Side-chain substitutions in a minibinder against a PTS EIIA type-1 domain-containing protein

The starting design was a helical minibinder of 86 residues that lay against its target, a PTS EIIA type-1 domain-containing protein from Bacillaceae, mainly through its third and fourth helices. All structures and binding outcomes described here were computed, and none was measured.

Target sequence: MNQRNHLSVLSPFSGRVRNLAEAPKTKFARKMLGEGIGVEPTEGRATSPVNGEVVQVFPTKHAVTIATDSNVELMIQVGMESNELEGKGFQVHVKEKDQVKKGDPLITFDVDLLKNNLTSILSPVVVVNPNKIKEIHYTDVTNAKHNQTILYDVELAADGDSME

Starting binder sequence: MEEEFEEKIEELAEELIELAKNLDEYNYEEYAEEAAKKIKKAIKKYDRDEDEVFKLVYEELEEYDGEDSRKARNFFIFVLMQYFDD

The predicted pose of the binder on its target:
């Protein structure tokens, strides 16, 4: 288990773990997002699943992307089609170039507002550059606790230094 | 014809890179709609499967340098989520 080529992705959310295929309007995006899983949040917080650098904060404040030292890029999105709220109900606590550690606050949001205004609160936690991963192993857990539950483990390509 | 399609994929990727470089909170929706129209036009012109075009554009974006590639890929995913149905 001593794996320098291994990344554990903690849940940013507390809530029910769901397959992203259950989201009704994201078939195209799921194929382009690569690998990941969703959580239906019961609390209005999203915390960083990994140590890394914030490389994108969406202008509509519903999603952020974090890059790890091994260049795995993780996107955390609160809800589906949530950009349509134009930032209403979201507060972002990070800026691009910020360094974050597991459990650091990323986004806080109003769960009831989202439930009342979105088709789905299923919130993706996805690796958006899957070419950097050799294999991914998803959790059997059906109810996640933020910053405690491992959603999935990523086995990285063996030669992380060849990119030089 | 196949060469023309490949050149169009490269052109779409270049356009996505440029749009993504200039995104802000004021132009985000306009630029996403513009990108979607261009992608839809290419799919129709070359009579190609949507998923094939999406895959090829994404792969082309991966050929660009770090931050530009990252911003454009994420912008492209957003465009697909907003303007393309199942």
């Amino acid at each position: 288990m001593n794996q320098r080529n291994h990344l554990s992705v903690l849940s940013p959310f507390s809530g029910r773990v769901r397959n992203l295929a259950e989201a009704p309007k994201t078939k195209f995006a799921r194929k382009m997002l690569g690998e990941g899983i969703g959580v239906e949040p019961t609390e209005g917080r999203a915390t960083s699943p990994v140590n890394g650098e914030v490389v994108q904060v969406f202008p509509t404040k519903h999603a952020v992307t974090i890059a790890t030292d091994s260049n795995v890029e993780l996107m955390i999105q609160v809800g589906m089609e949530s950009n349509e709220l134009e930032g209403k109900g979201f507060q972002v606590h990070v800026k691009e170039k910020d360094q974050v550690k597991k459990g650091d606050p990323l986004i806080t949001f109003d769960v009831d507002l989202l439930k009342n205004n979105l088709t789905s609160i299923l919130s993706p936690v996805v690796v958006v550059n899957p070419n950097k991963i050799k294999e991914i192993h998803y959790t059997d857990v059906t109810n996640a606790k933020h910053n405690q539950t491992i959603l999935y483990d990523v086995e990285l390509a063996a030669d992380g230094d060849s990119m030089e | 014809m196949e060469e023309e399609f490949e050149e169009k994929i490269e052109e779409l990727a270049e356009e996505l890179i440029e749009l993504a470089k200039n995104l802000d909170e004021y132009n985000y929706e306009e630029y996403a709609e513009e990108a979607a129209k261009k992608i839809k036009k290419a799919i129709k012109k070359y009579d190609r499967d949507e998923d094939e075009v999406f895959k090829l554009v994404y792969e082309e974006l991966e050929e660009y340098d770090g931050e530009d590639s990252r911003k454009a890929r994420n912008f492209f995913i957003f465009v697909l989520m907003q303007y393309f149905d199942d």

Residues below belong to the binder unless assigned to the target. Phe54, Tyr58 and Ile77 covered a hydrophobic patch formed by target Phe28, Met32, Leu33 and Val128. Around it, Arg70 and Arg73 paired with target Glu73, while Asp51, Glu67 and Asp86 formed salt bridges with target Lys31, Lys97 and Lys27, respectively. Each variant was made from, and compared with, the best design then available, termed the reference.

Given p.Glu62Leu/p.Arg73Glu/p.Asp86Glu, the variant was expected to fall far short of the starting design in binding. No reliable pose emerged. Glu62 had hydrogen-bonded to target Asn131, and the other two residues had formed salt bridges. Reversing the charge of helix 4 residue 73 beside target Glu73 plausibly caused repulsion, although this substitution was not isolated.

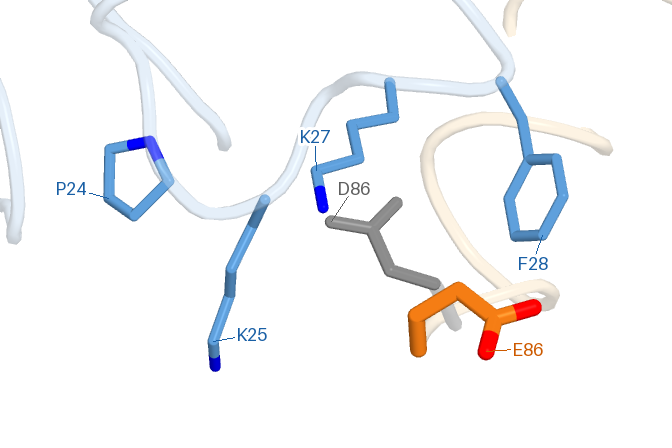
Substitution p.Asp86Glu laid onto the earlier pose near target Lys25, Lys27 and Phe28, with the old side chain gray, the new one orange and target residues blue. Here and below, any dashes link polar atoms that lie close in one sampled model; some don't hold up in repeat predictions, and the text doesn't count them.

Bearing p.Asp86Asn, the binder was predicted to bind more strongly, and it became the reference. The pose shifted, and the C-terminal residue exchanged its salt bridge with target Lys27 for packing against target Thr26 and a hydrogen bond to target Glu81. A neutral amide can donate a hydrogen bond to a carboxylate that would repel aspartate, which may explain the gain.

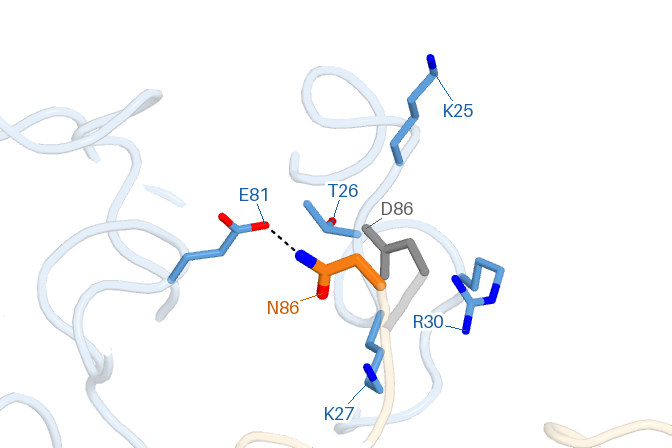
Substitution p.Asp86Asn, with the old binder laid onto the new pose, near target Thr26, Lys27 and Glu81.

In the model, p.Glu67Phe/p.Met81His/p.Asn86Glu appeared to leave the binder far worse at binding. The complex could not be placed with confidence. Glu67 had only grazed target Lys97, but Met81 in helix 4 had rested on target Phe58 and Met75. A rigid, polar ring there, or an acid replacing the amide beside target Glu81, could have been responsible.

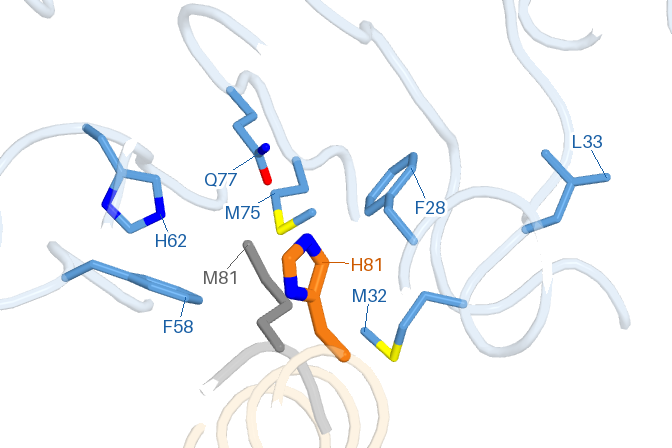
Substitution p.Met81His among target Phe28, Leu33, Phe58, His62 and Met75.

With p.Tyr58Lys/p.Leu80Tyr/p.Asp85Gly, the variant was expected to surpass the reference, and all three substitutions were carried forward. Leu80 in helix 4 had scarcely reached the target, whereas the larger tyrosine lay against target Lys27, Met32 and Leu33. Lys58 preserved the hydrogen bond to the backbone of target Val128, and Gly85 kept a backbone hydrogen bond to target Lys27. Met81 moved from target Phe58 and Met75 toward target Phe28. Fuller coverage of the hydrophobic patch was a plausible, though unseparated, source of the gain.

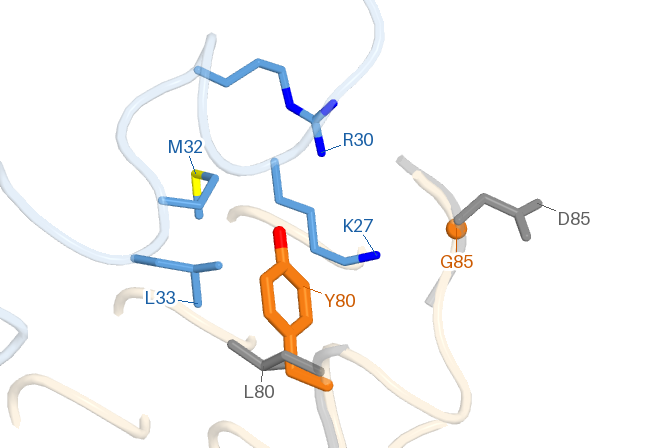
Substitutions p.Leu80Tyr and p.Asp85Gly beside target Lys27, Arg30, Met32 and Leu33.

The binder bearing p.Glu67Arg/p.Arg70Met was predicted to bind more strongly and became the new reference. Near the start of helix 4, Arg67 replaced a marginal contact with target Lys97 by a salt bridge to target Glu53. Met70 gave up the arginine's salt bridge with target Glu73 but packed against that residue and target Val55. Together, they appeared to suit a stretch of target strands offering both acidic and nonpolar surface.

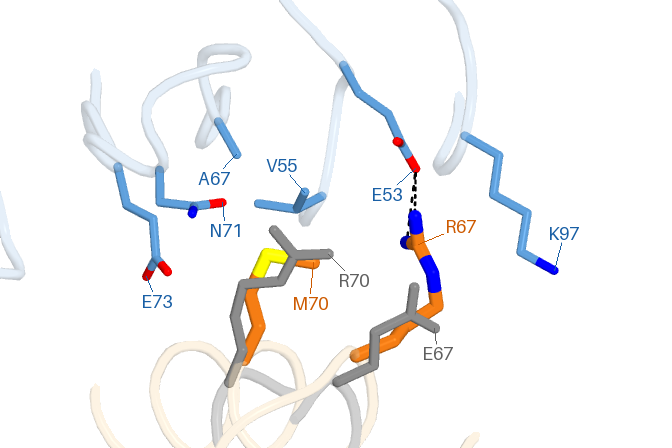
Substitutions p.Glu67Arg and p.Arg70Met near target Glu53, Val55, Glu73 and Lys97.

In the model, p.Glu25Asp/p.Glu62Leu/p.Met81Gln left binding about the same, and the reference stood. Loop residue 25 made no lasting contact in either form. Leu62 settled against target Asn129 and Asn131, which the glutamate had only brushed. Gln81 lost the methionine's packing on target Lys27 and Phe28, retained target Leu33, and hydrogen-bonded to target His62 and Gln77. Asn74 lost hydrogen bonds to target Gln56 and Glu73, so gains and losses may have cancelled.

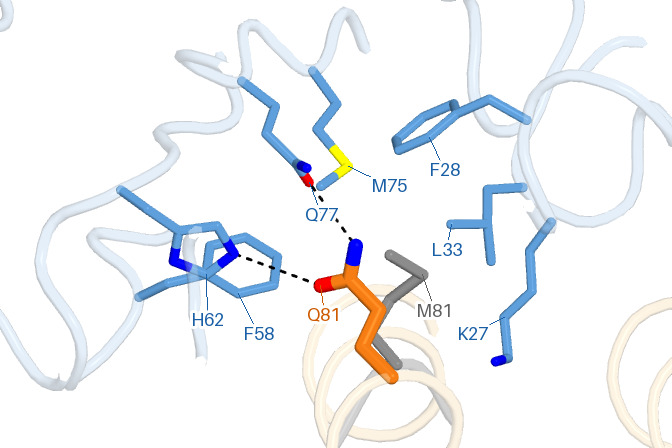
Substitution p.Met81Gln among target Phe28, Leu33, His62 and Gln77.

Given p.Tyr46Leu, the variant was expected roughly to equal the reference and was not retained. Neither side chain at this helix 2 position steadily touched the target, consistent with a site that contributed little to the interface.

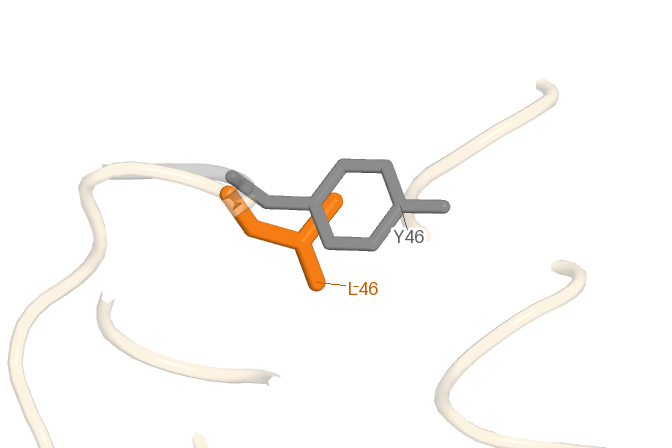
Substitution p.Tyr46Leu, with no target residue close enough to be drawn.

Bearing p.Asp51Met/p.Phe78Met/p.Asn86Lys, the binder was predicted to bind far less strongly. Asp51 in helix 3 had by then paired with target Arg30 and packed on target Met32; methionine lost the salt bridge and hardly reached the latter. Met78 kept target Phe58 but not Pro59, and Lys86 found no stable partner in place of target Glu81. The pose shifted, and the damage could not be assigned to any one substitution.

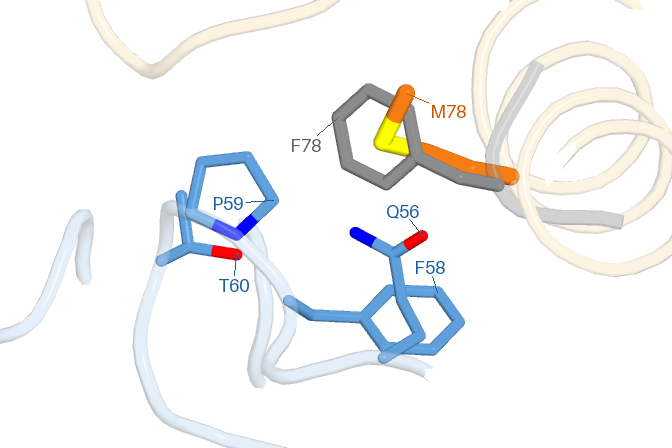
Substitution p.Phe78Met near target Gln56, Phe58, Pro59 and Thr60.

In the model, p.Lys55Leu appeared to leave the binder no better or worse at binding, and it was set aside. Both side chains at this helix 3 position rested on target Met32, suggesting that the aliphatic part of lysine already supplied what leucine offered.

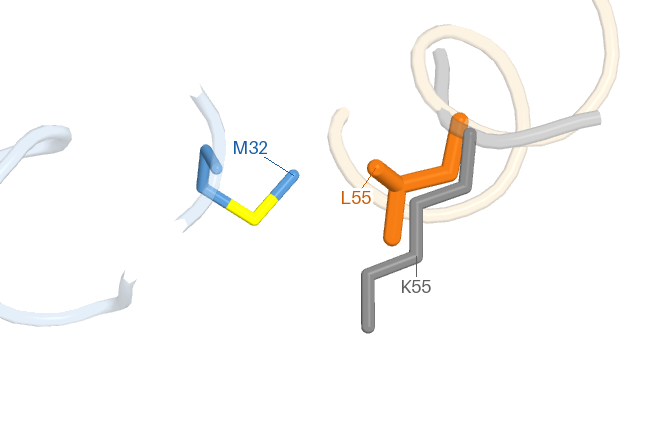
Substitution p.Lys55Leu beside target Met32.

With p.Arg67Glu/p.Phe75Tyr/p.Phe78Met, the variant was expected to fall short of the reference. Residue 67 switched its salt bridge from target Glu53 to target Lys97. Tyr75 packed more closely on target Gln56 and hydrogen-bonded to target Glu96, while Met78 retained the phenylalanine's contacts with target Phe58 and Pro59. Elsewhere, Ile77 lost target Leu33, and Tyr28 and Gln82 lost hydrogen bonds to target Gln56 and Asn83, respectively. These losses may have outweighed the new contacts.

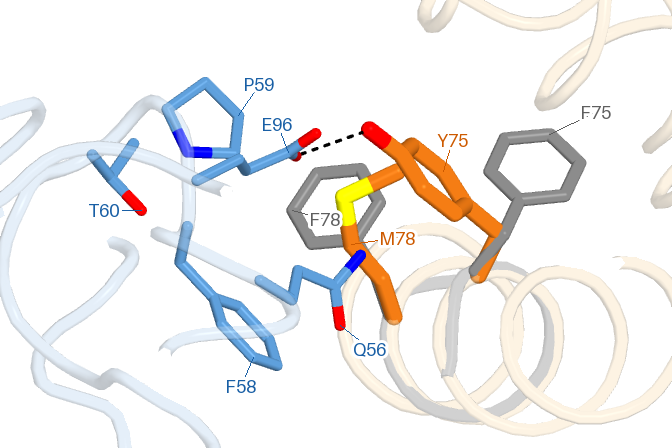
Substitutions p.Phe75Tyr and p.Phe78Met near target Gln56, Phe58, Pro59 and Glu96.

The binder bearing p.Tyr80Pro/p.Gln82Asn/p.Phe84Trp was predicted to bind much less strongly. The pose shifted and all three positions disengaged, removing the tyrosine's packing on the hydrophobic patch, the glutamine's hydrogen bond to target Asn83 and the backbone hydrogen bond from residue 84 to target Lys27. Proline lacks the amide hydrogen needed within a helix and may have distorted the end of helix 4.

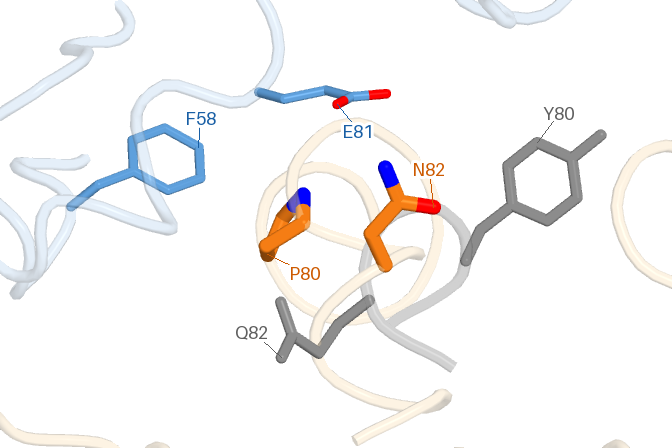
Substitutions p.Tyr80Pro and p.Gln82Asn, with the old binder laid onto the new pose, near target Phe58 and Glu81.

In the model, p.Glu25Asp/p.Asp51Glu appeared to leave the binder worse at binding. Residue 25 again stayed clear of the target. Glu51 still packed on target Met32 but lost the salt bridge to target Arg30 despite retaining its charge, suggesting that side-chain length mattered there.

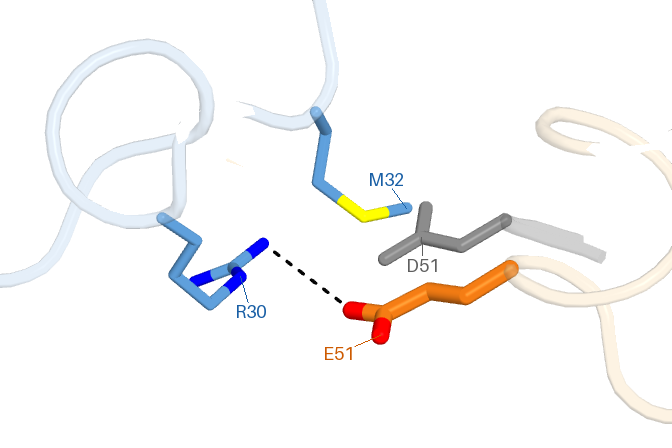
Substitution p.Asp51Glu beside target Arg30 and Met32.

Given p.Phe76Ile/p.Met81Gln, the variant was expected to bind less well than the reference. Gln81 again traded packing for hydrogen bonds to target His62 and Gln77, while Asn86 lost its bond to target Glu81. Residue 76 had no steady target contact before or after, so any effect of isoleucine was probably indirect, perhaps through the binder's own packing around helix 4.

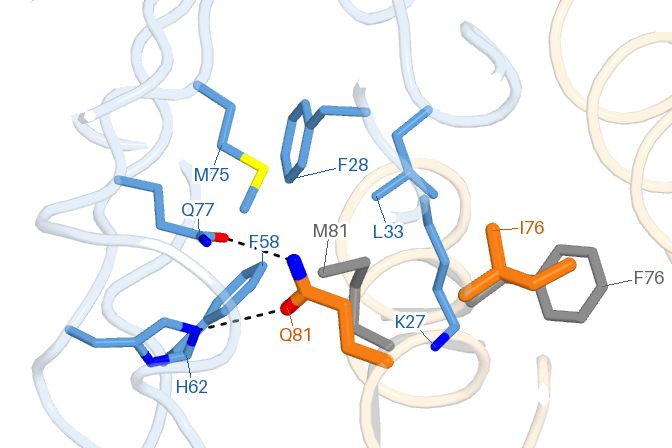
Substitutions p.Phe76Ile and p.Met81Gln, shown with target Leu33, Phe58, His62 and Gln77.

Bearing p.Glu2Ser/p.Leu16Ala/p.Met81Gln, the binder was predicted to bind more strongly, and it replaced the reference. Ser2 near the N-terminus and Ala16 in helix 1 lay outside the interface, as had their predecessors. Gln81 made the same hydrogen bonds as before, and Glu62 regained its bond to target Asn131. Because glutamine had also appeared in an unchanged and a poorer variant, it could not be credited alone, and the contacts did not fully explain the gain.

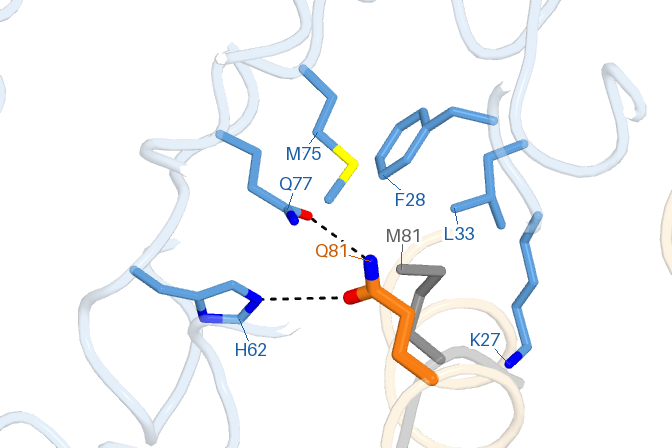
Substitution p.Met81Gln among target Lys27, Leu33, His62, Met75 and Gln77.

In the model, p.Lys38Ala/p.Asp51Glu/p.Phe76Ile appeared to leave the binder far worse at binding. Residue 38 in helix 2 remained out of contact, and Ile76 only skimmed target Met32. Glu51 abandoned target Arg30 and Met32 for target Phe28, and the shifted pose brought Glu29 near the like charge of target Glu86. Loss of the salt bridge at position 51 may again have contributed.

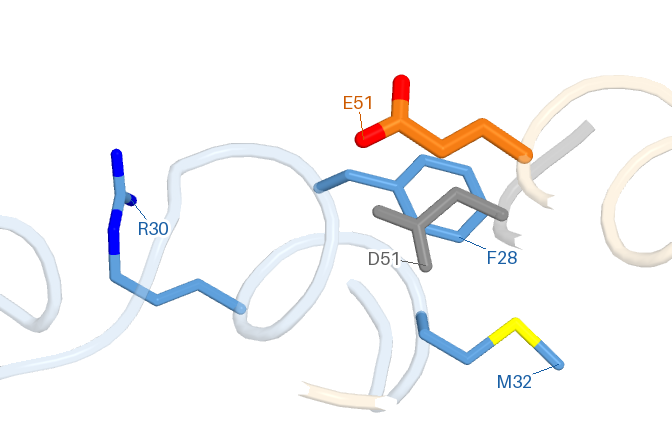
Substitution p.Asp51Glu near target Phe28, Arg30 and Met32.

The best design overall therefore carried p.Glu2Ser/p.Leu16Ala/p.Tyr58Lys/p.Glu67Arg/p.Arg70Met/p.Leu80Tyr/p.Met81Gln/p.Asp85Gly/p.Asp86Asn. Its interface was modelled with confidence, and it was predicted to bind far better than the starting design.

Final binder sequence: MSEEFEEKIEELAEEAIELAKNLDEYNYEEYAEEAAKKIKKAIKKYDRDEDEVFKLVKEELEEYDGRDSMKARNFFIFVYQQYFGN

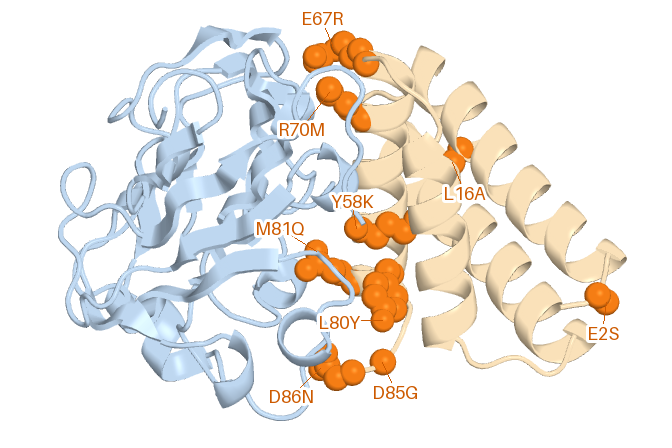
The final complex, with the target pale blue, the binder pale orange and side chains that differ from the start as orange spheres.

Taken together, the predictions favored an interface carried by helix 4, with nonpolar or aromatic side chains at its center: Met70 on target Val55, Ile77 on target Leu33, Phe58, Met75 and Val128, Phe78 on target Phe58 and Pro59, and Tyr80 on target Met32 and Leu33. Around these, they favored a short acid at 51 for target Arg30, arginines at 67 and 73 for target Glu53 and Glu73, a donor at 58 for the backbone of target Val128, and a neutral amide at 86 for target Glu81. Position 81 accommodated methionine or glutamine, and leucine at 46 or 55 made little difference. The predictions argued against replacing Asp51, Phe76 or Phe78, and against an acid at 73, histidine at 81, glutamate or lysine at 86 and proline within helix 4, although each of these was tested only alongside other substitutions.